# Designing a nanobody against a VRR-NUC domain-containing protein

The target, a VRR-NUC domain-containing protein: MTKSESDIQSLILIYVTSLPESFAFRMNTGVSNNDGRFTRYGIPGQPDIFMIYRGRFIGVEVKTKTGRQSEKQKQWQRNCERAGGIYILARSVDDVRDRLMSEGLL

The starting nanobody, numbered sequentially along its chain: QVQLQESGGGLVQAGGSLRLSCAASGSTSRIKFMGWYRQAPGKEREFVAGIFWDGGIYYADSVKGRFTISRDNDTVYLQMNSLKPEDTAVYYCAAYLPSYRGGSDLLLYWGQGTQVTVSS

The predicted pose of the binder on its target:
Amino acid sequence: MTKSESDIQSLILIYVTSLPESFAFRMNTGVSNNDGRFTRYGIPGQPDIFMIYRGRFIGVEVKTKTGRQSEKQKQWQRNCERAGGIYILARSVDDVRDRLMSEGLL
Amino acid sequence: QVQLQESGGGLVQAGGSLRLSCAASGSTSRIKFMGWYRQAPGKEREFVAGIFWDGGIYYADSVKGRFTISRDNDTVYLQMNSLKPEDTAVYYCAAYLPSYRGGSDLLLYWGQGTQVTVSS
């Protein structure tokens, strides 16, 4: 049974904001319609959650068990990693914790 | 404002059971989620189990099959069975409310924690 991506995203955001001295936030992409005026915000392919933790820039892309990255998301990941950032493709809080441990950040 | 009151922690032998409770009070009508996180000595906080008001229930892999989360109104319970020494930690209740403003703002509340100690 596929779990909700929005729920998983919320669980991860709660977890990362609980880490000491973390700076984490969510930034959505999209178009808002306010009295007929459209505003585009965010960058296509960006991860769901951004985090600065212990001097590292970390993007967290959240997917359900069966979800896959789009081509724009893969391109964003490559650019992030080339610049020295960490990109986490996460399907659970455990995925985020495990990656942070493997990077020596926990 | 939301206040969270945890109870039910204590000392138990390995293989035993405990039932944690977290009662939410105050401005609770917009709660979307309540759940449990834990922090063992020398470790960072980790997710244990959570329940969304729309019915979504989630568990960390380490507790699946042993722990059960449930909700009755604004109180959430964590039934912990087959406890192991590695379950020893301070267990924190968390509640999440979305902001009324558009966007992704998070109104997050934590309890003070309740100690669970599992002796071998």

Every structure and binding effect we discuss is predicted by computation, not measured.

## K32Y

With K32Y, the binder may well bind the target far less avidly than the starting design, our first parent. K32, in CDR1, has no steady contact with the target, yet with tyrosine there the model cannot place the binder reliably. Lost contacts don't explain this; perhaps the ring is too bulky. We keep the lysine.

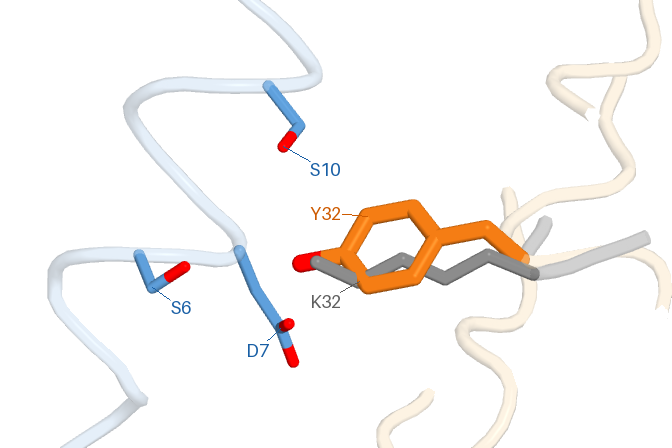
K32Y overlaid on the parent's pose near target S6, D7 and S10, with the old side chain gray, the new one orange and target residues blue. Dashes in these pictures mark polar contacts in a single prediction; the text follows the consensus of the predictions, so the two can differ.

## Y58G/S104T

Against the target, the Y58G/S104T variant is predicted to perform far worse than the parent, and its placement is uncertain. Look at what Y58 does in CDR2: it rests against target K3, D7 and L11, and hydrogen-bonds to D7 and the backbone of S4. Glycine has no side chain for either job. S104, in CDR3, makes a backbone hydrogen bond to target R26. Losing the tyrosine is the likelier cause, but this pair cannot prove it.

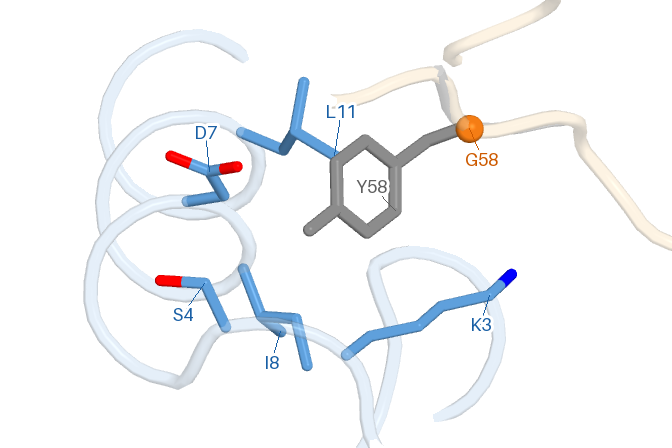
Y58G overlaid on the parent's pose, with target K3, S4, D7, I8 and L11.

## Y58Q/Y96Q

According to the structural model, Y58Q/Y96Q sharply decreases binding, leaving no dependable arrangement of the complex. Glutamine can hydrogen-bond, but it lacks the flat face that Y58 lays against the target's helix. In CDR3, it also puts a polar amide where Y96 meets the hydrophobic target residue I14. Either loss could matter.

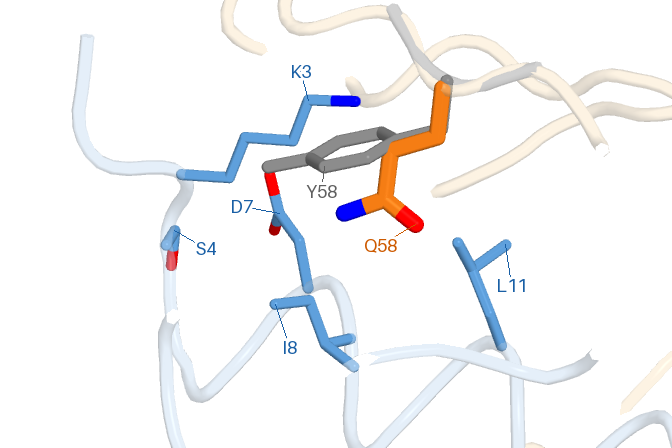
Y58Q superimposed on the parent's pose beside target K3, S4, D7, I8 and L11.

## Y58R

With Y58R, we expect the binder to hold the target much more weakly, and the model settles on no clear pose. You might imagine arginine pairing with target D7, but it would also bring positive charge near target K3 and give up the ring against L11. This single mutation suggests that an opposite charge for D7 cannot replace the tyrosine's fit.

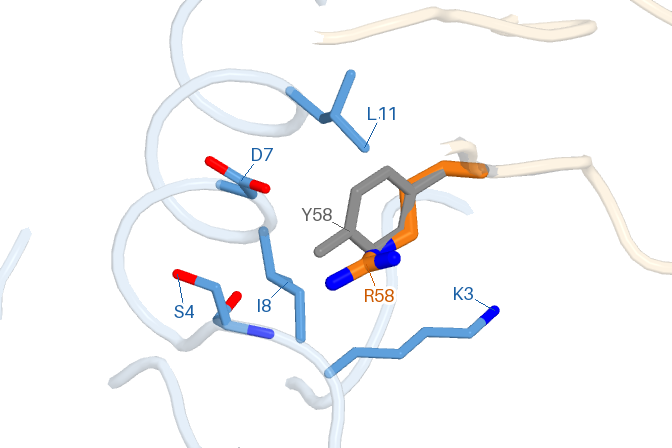
Y58R placed on the parent's pose among target K3, S4, D7, I8 and L11.

## D54S

The D54S variant is predicted to outperform the parent. D54, in CDR2, holds a negative charge close to another one, target D7. Serine is small and neutral and only brushes that aspartate, so the gain probably comes from relieving repulsion. It comes even though the framework loses contacts: E44 with target L19, F47 with target V93, and the salt bridge from E46 to target R97. This variant becomes the parent.

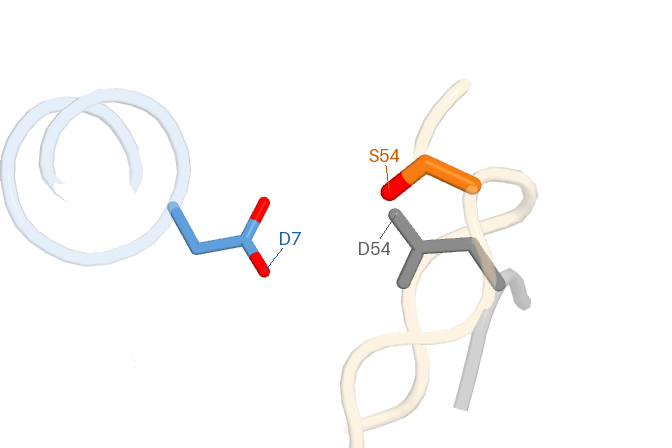
D54S beside target D7.

## F33M/Y96L

In the model, F33M/Y96L increases binding. In CDR1, F33 covers target L11 and I14, while methionine keeps only I14. In this parent Y96 merely grazes target S10 and I14, whereas leucine sits properly against I14. Elsewhere, binder E44 regains contact with target L19 and P20 and its salt bridge to target R54.

Aliphatic side chains may fit around I14 more easily than two rings do, though we cannot divide the credit. We carry both mutations forward.

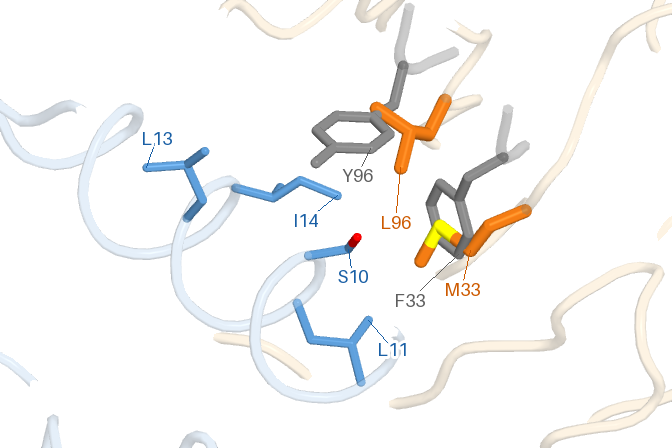
F33M and Y96L with target S10, L11, L13 and I14.

## F52L/I57F

With F52L/I57F, the binder is expected to bind far less avidly, and its position becomes unreliable. F52, in CDR2, spans target D7, S10 and L11, and leucine offers a smaller surface for that stretch of helix. I57 has no steady target contact, but a ring there might disturb neighboring Y58. Both explanations remain open.

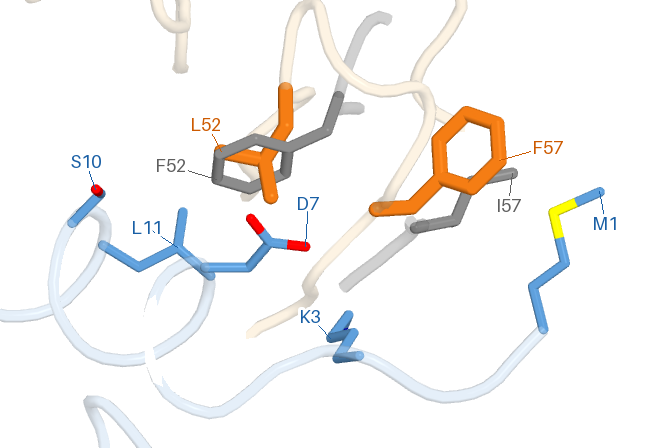
F52L and I57F with target M1, K3, D7, S10 and L11.

## F52W/L96I

Against the target, F52W/L96I is predicted to fare much worse than the parent, with no trustworthy pose. Tryptophan may be too large for the place F52 occupies over target D7, S10 and L11. Isoleucine branches closer to the backbone than leucine, which could spoil the fit of binder position 96 against target I14. Both mutations stay hydrophobic, so shape is a plausible culprit.

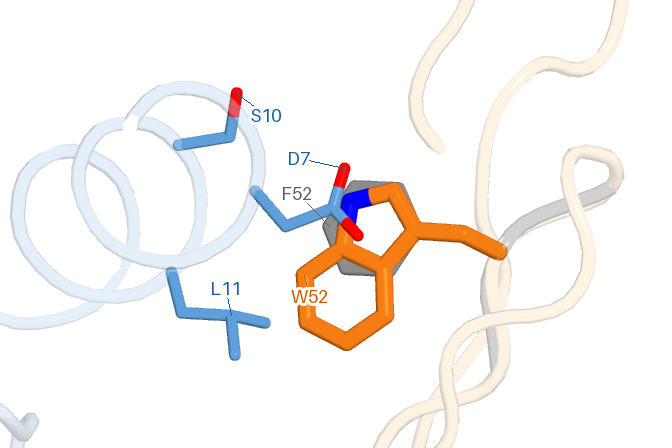
F52W overlaid on the parent's pose next to target D7, S10 and L11.

## I57L

According to the model, I57L leaves binding essentially unaffected. Isoleucine makes no lasting contact, and leucine only skims target K3. Exchanging similar side chains at the edge of the interface seems to matter little, and the parent stays.

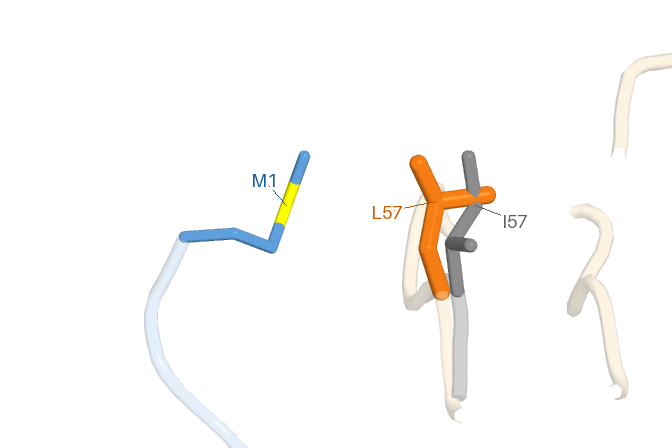
I57L near target M1.

## Y58I

With Y58I, the binder may well lose much of its grip, and the model cannot dock it convincingly. In this parent, Y58 touches target K3, D7, I8 and L11 and makes its two hydrogen bonds. Isoleucine is hydrophobic, but it is shorter and has no hydroxyl. Apparently, hydrophobicity alone is not enough here.

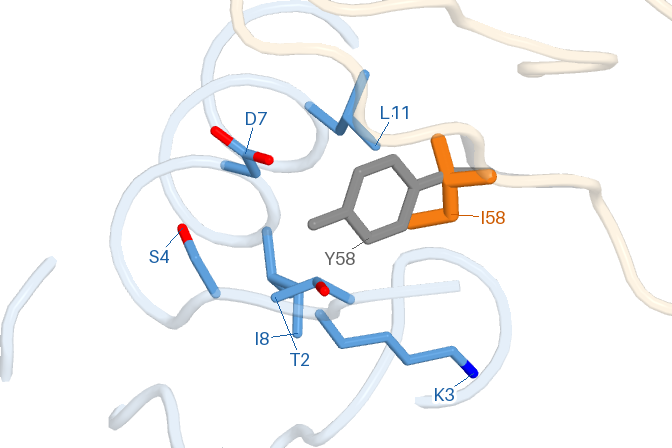
Y58I superimposed on the parent's pose, with target T2, K3, S4, D7, I8 and L11.

## F52L/L96P

The F52L/L96P variant is predicted to perform worse than the parent. Binder L52 still meets target D7, S10 and L11, and P96 still meets I14, but the pose shifts. In the framework, Y37 trades target I14 for S18, F47 picks up I14 and Y15, and E44 lets go of L19 and P20.

Proline may reshape the base of CDR3, or the smaller residue at 52 may let the binder slide. Notice that keeping the same local partners does not guarantee the same overall fit.

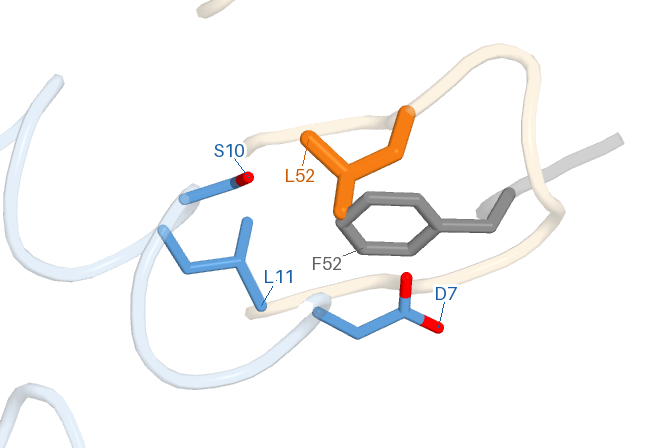
F52L against target D7, S10 and L11.

## I57T

By the model's account, I57T makes little difference to binding. Where isoleucine has no regular partner, threonine just reaches target M1. Binder Y37 gains a hydrogen bond to the backbone of target L11, R45 meets target S18, and S104 swaps packing against target R26 for a backbone hydrogen bond. These adjustments bring no net predicted benefit, so we retain I57.

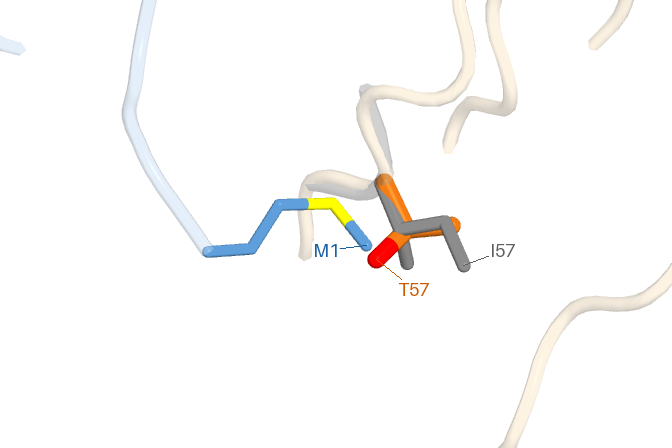
I57T near target M1.

## F52K/Y58N

With F52K/Y58N, we expect far weaker binding, and no stable placement emerges. Both CDR2 rings that cover target D7 and L11 are gone. Lysine could in principle pair with D7, and asparagine could hydrogen-bond to it, but neither offers L11 a broad nonpolar face. We cannot separate their effects.

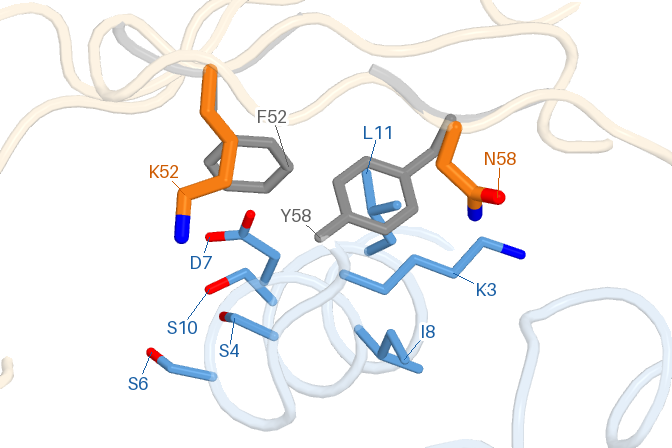
F52K and Y58N overlaid on the parent's pose, with target K3, S4, S6, D7, I8, S10 and L11.

## I57Y/Y58L

Against the target, I57Y/Y58L is computed to do far worse than the parent, and the binding geometry is unresolved. The tyrosine effectively moves back one position, to a site with no steady contact. Leucine at 58 cannot supply the hydroxyl or the ring that faces target D7, I8 and L11. A tyrosine next door appears to be no substitute, and may carry its own cost.

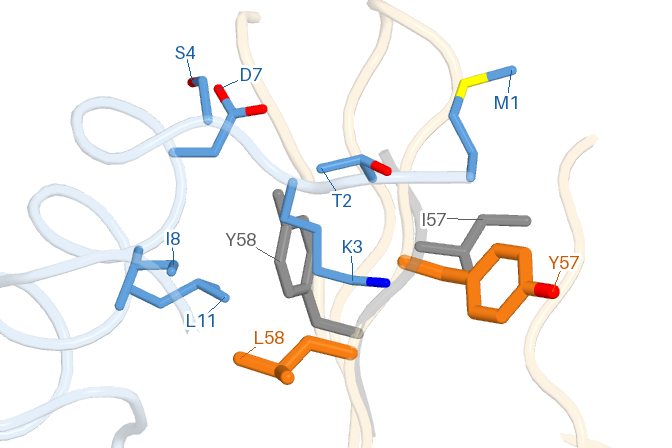
I57Y and Y58L with target M1, T2, K3, S4, D7, I8 and L11.

## S54L/L106V

According to the model, S54L/L106V leaves binding about where it is. Binder position 54 goes from brushing target D7 to making a backbone hydrogen bond with target K3. In CDR3, the binder's L106 rests on target L13 and I14, while the shorter valine only grazes L13 and R26.

Among other shifts, binder G56 gains a backbone hydrogen bond to target D7, and Y58 loses target K3 and S4. Gains and losses may cancel, and we keep neither mutation.

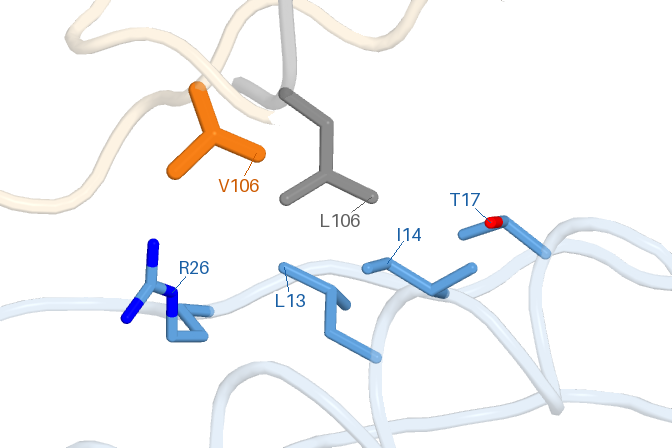
Binder mutation L106V with target L13, I14, T17 and R26.

## I57V/L108P

With I57V/L108P, the binder may well bind just as before. Valine at 57, like isoleucine, has no steady partner. L108, in CDR3, leans on target I14, whereas proline only lightly touches I14 and T17. Meanwhile, binder L96 adds contact with target S10, and Y37 and R45 gain the same contacts as with I57T. A full contact from position 108 seems dispensable, but the parent remains unchanged.

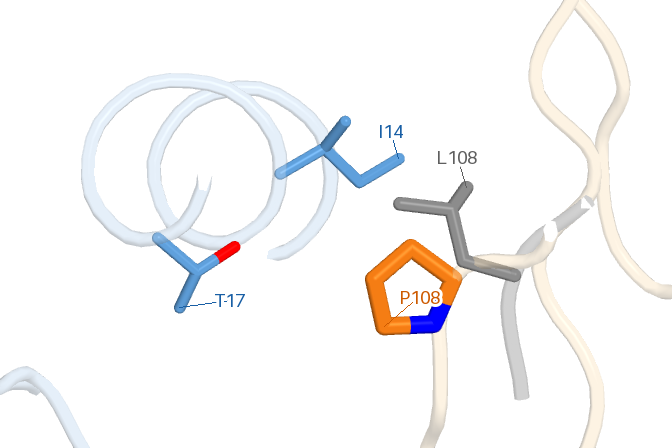
L108P beside target I14 and T17.

## Y58K

The Y58K variant is predicted to fall far short of the parent, without a credible pose. Like arginine, lysine offers a charge to target D7 but sits near target K3, and its flexible chain is a poor replacement for a ring over I8 and L11. Once again, the site seems to need tyrosine's combination of shape and hydrogen bonding.

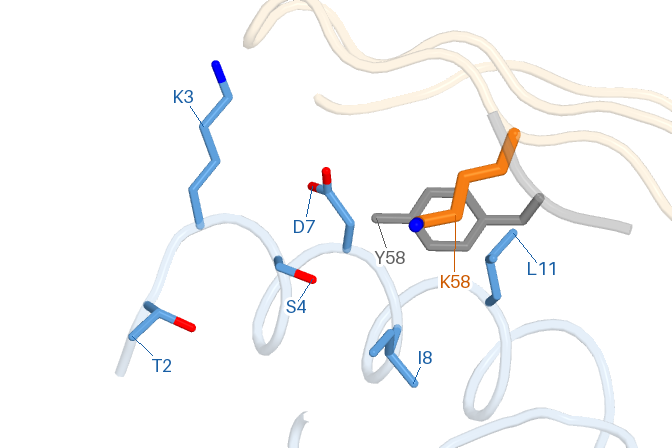
Y58K placed on the parent's pose among target T2, K3, S4, D7, I8 and L11.

## M33L/S54A

In the structural model, M33L/S54A increases binding. Methionine at 33 reaches only target I14, while leucine covers both L11 and I14. Position 54 stays neutral, with alanine glancing off target K3 where serine brushes D7.

Binder K32 now hydrogen-bonds to target S10, Y37 hydrogen-bonds to the backbone of target L11, and R45 meets target S18. Y58 gives up target K3 and S4 but keeps its hydrogen bond to D7. Fuller coverage of the hydrophobic patch is a plausible reason for the gain, although neither mutation is tested alone. We keep both.

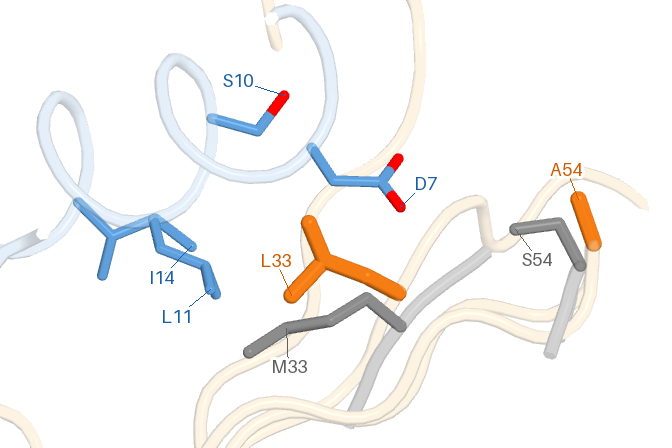
M33L and S54A with target D7, S10, L11 and I14.

## What this target wants

The best design overall is F33L/D54A/Y96L relative to the start. It is predicted to bind far better, with a confidently modelled interface.

Its sequence: QVQLQESGGGLVQAGGSLRLSCAASGSTSRIKLMGWYRQAPGKEREFVAGIFWAGGIYYADSVKGRFTISRDNDTVYLQMNSLKPEDTAVYYCAALLPSYRGGSDLLLYWGQGTQVTVSS

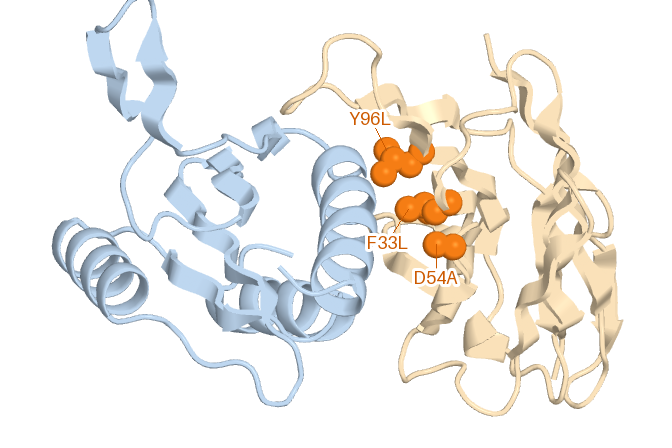
The final complex, with the target pale blue, the binder pale orange and side chains that differ from the start as orange spheres.

The predictions favor a binder that covers the helical face formed by target D7, S10, L11 and I14. Over D7 and L11, they favor the aromatic pair F52 and Y58. Every variant replacing Y58 does far worse in the model, including the single mutations to arginine, lysine and isoleucine. Replacements of F52 also lose, though always alongside another mutation.

Around target L11 and I14, the favored side chains are medium-sized and aliphatic, with leucine at binder positions 33 and 96. Near target D7, the model prefers a small neutral residue at binder position 54 over aspartate.

The framework contributes too, although it is never mutated here. Y37, F47 and W110 provide aromatic cover along the helix, and E44 forms a salt bridge with target R54. Binder position 57 tolerates leucine, threonine and valine, and positions 106 and 108 appear forgiving.

The predictions argue against a negative charge at binder position 54, tyrosine at 32 and any loss of Y58. More tentatively, they also discourage rings at 57 and glutamine, isoleucine or proline at 96.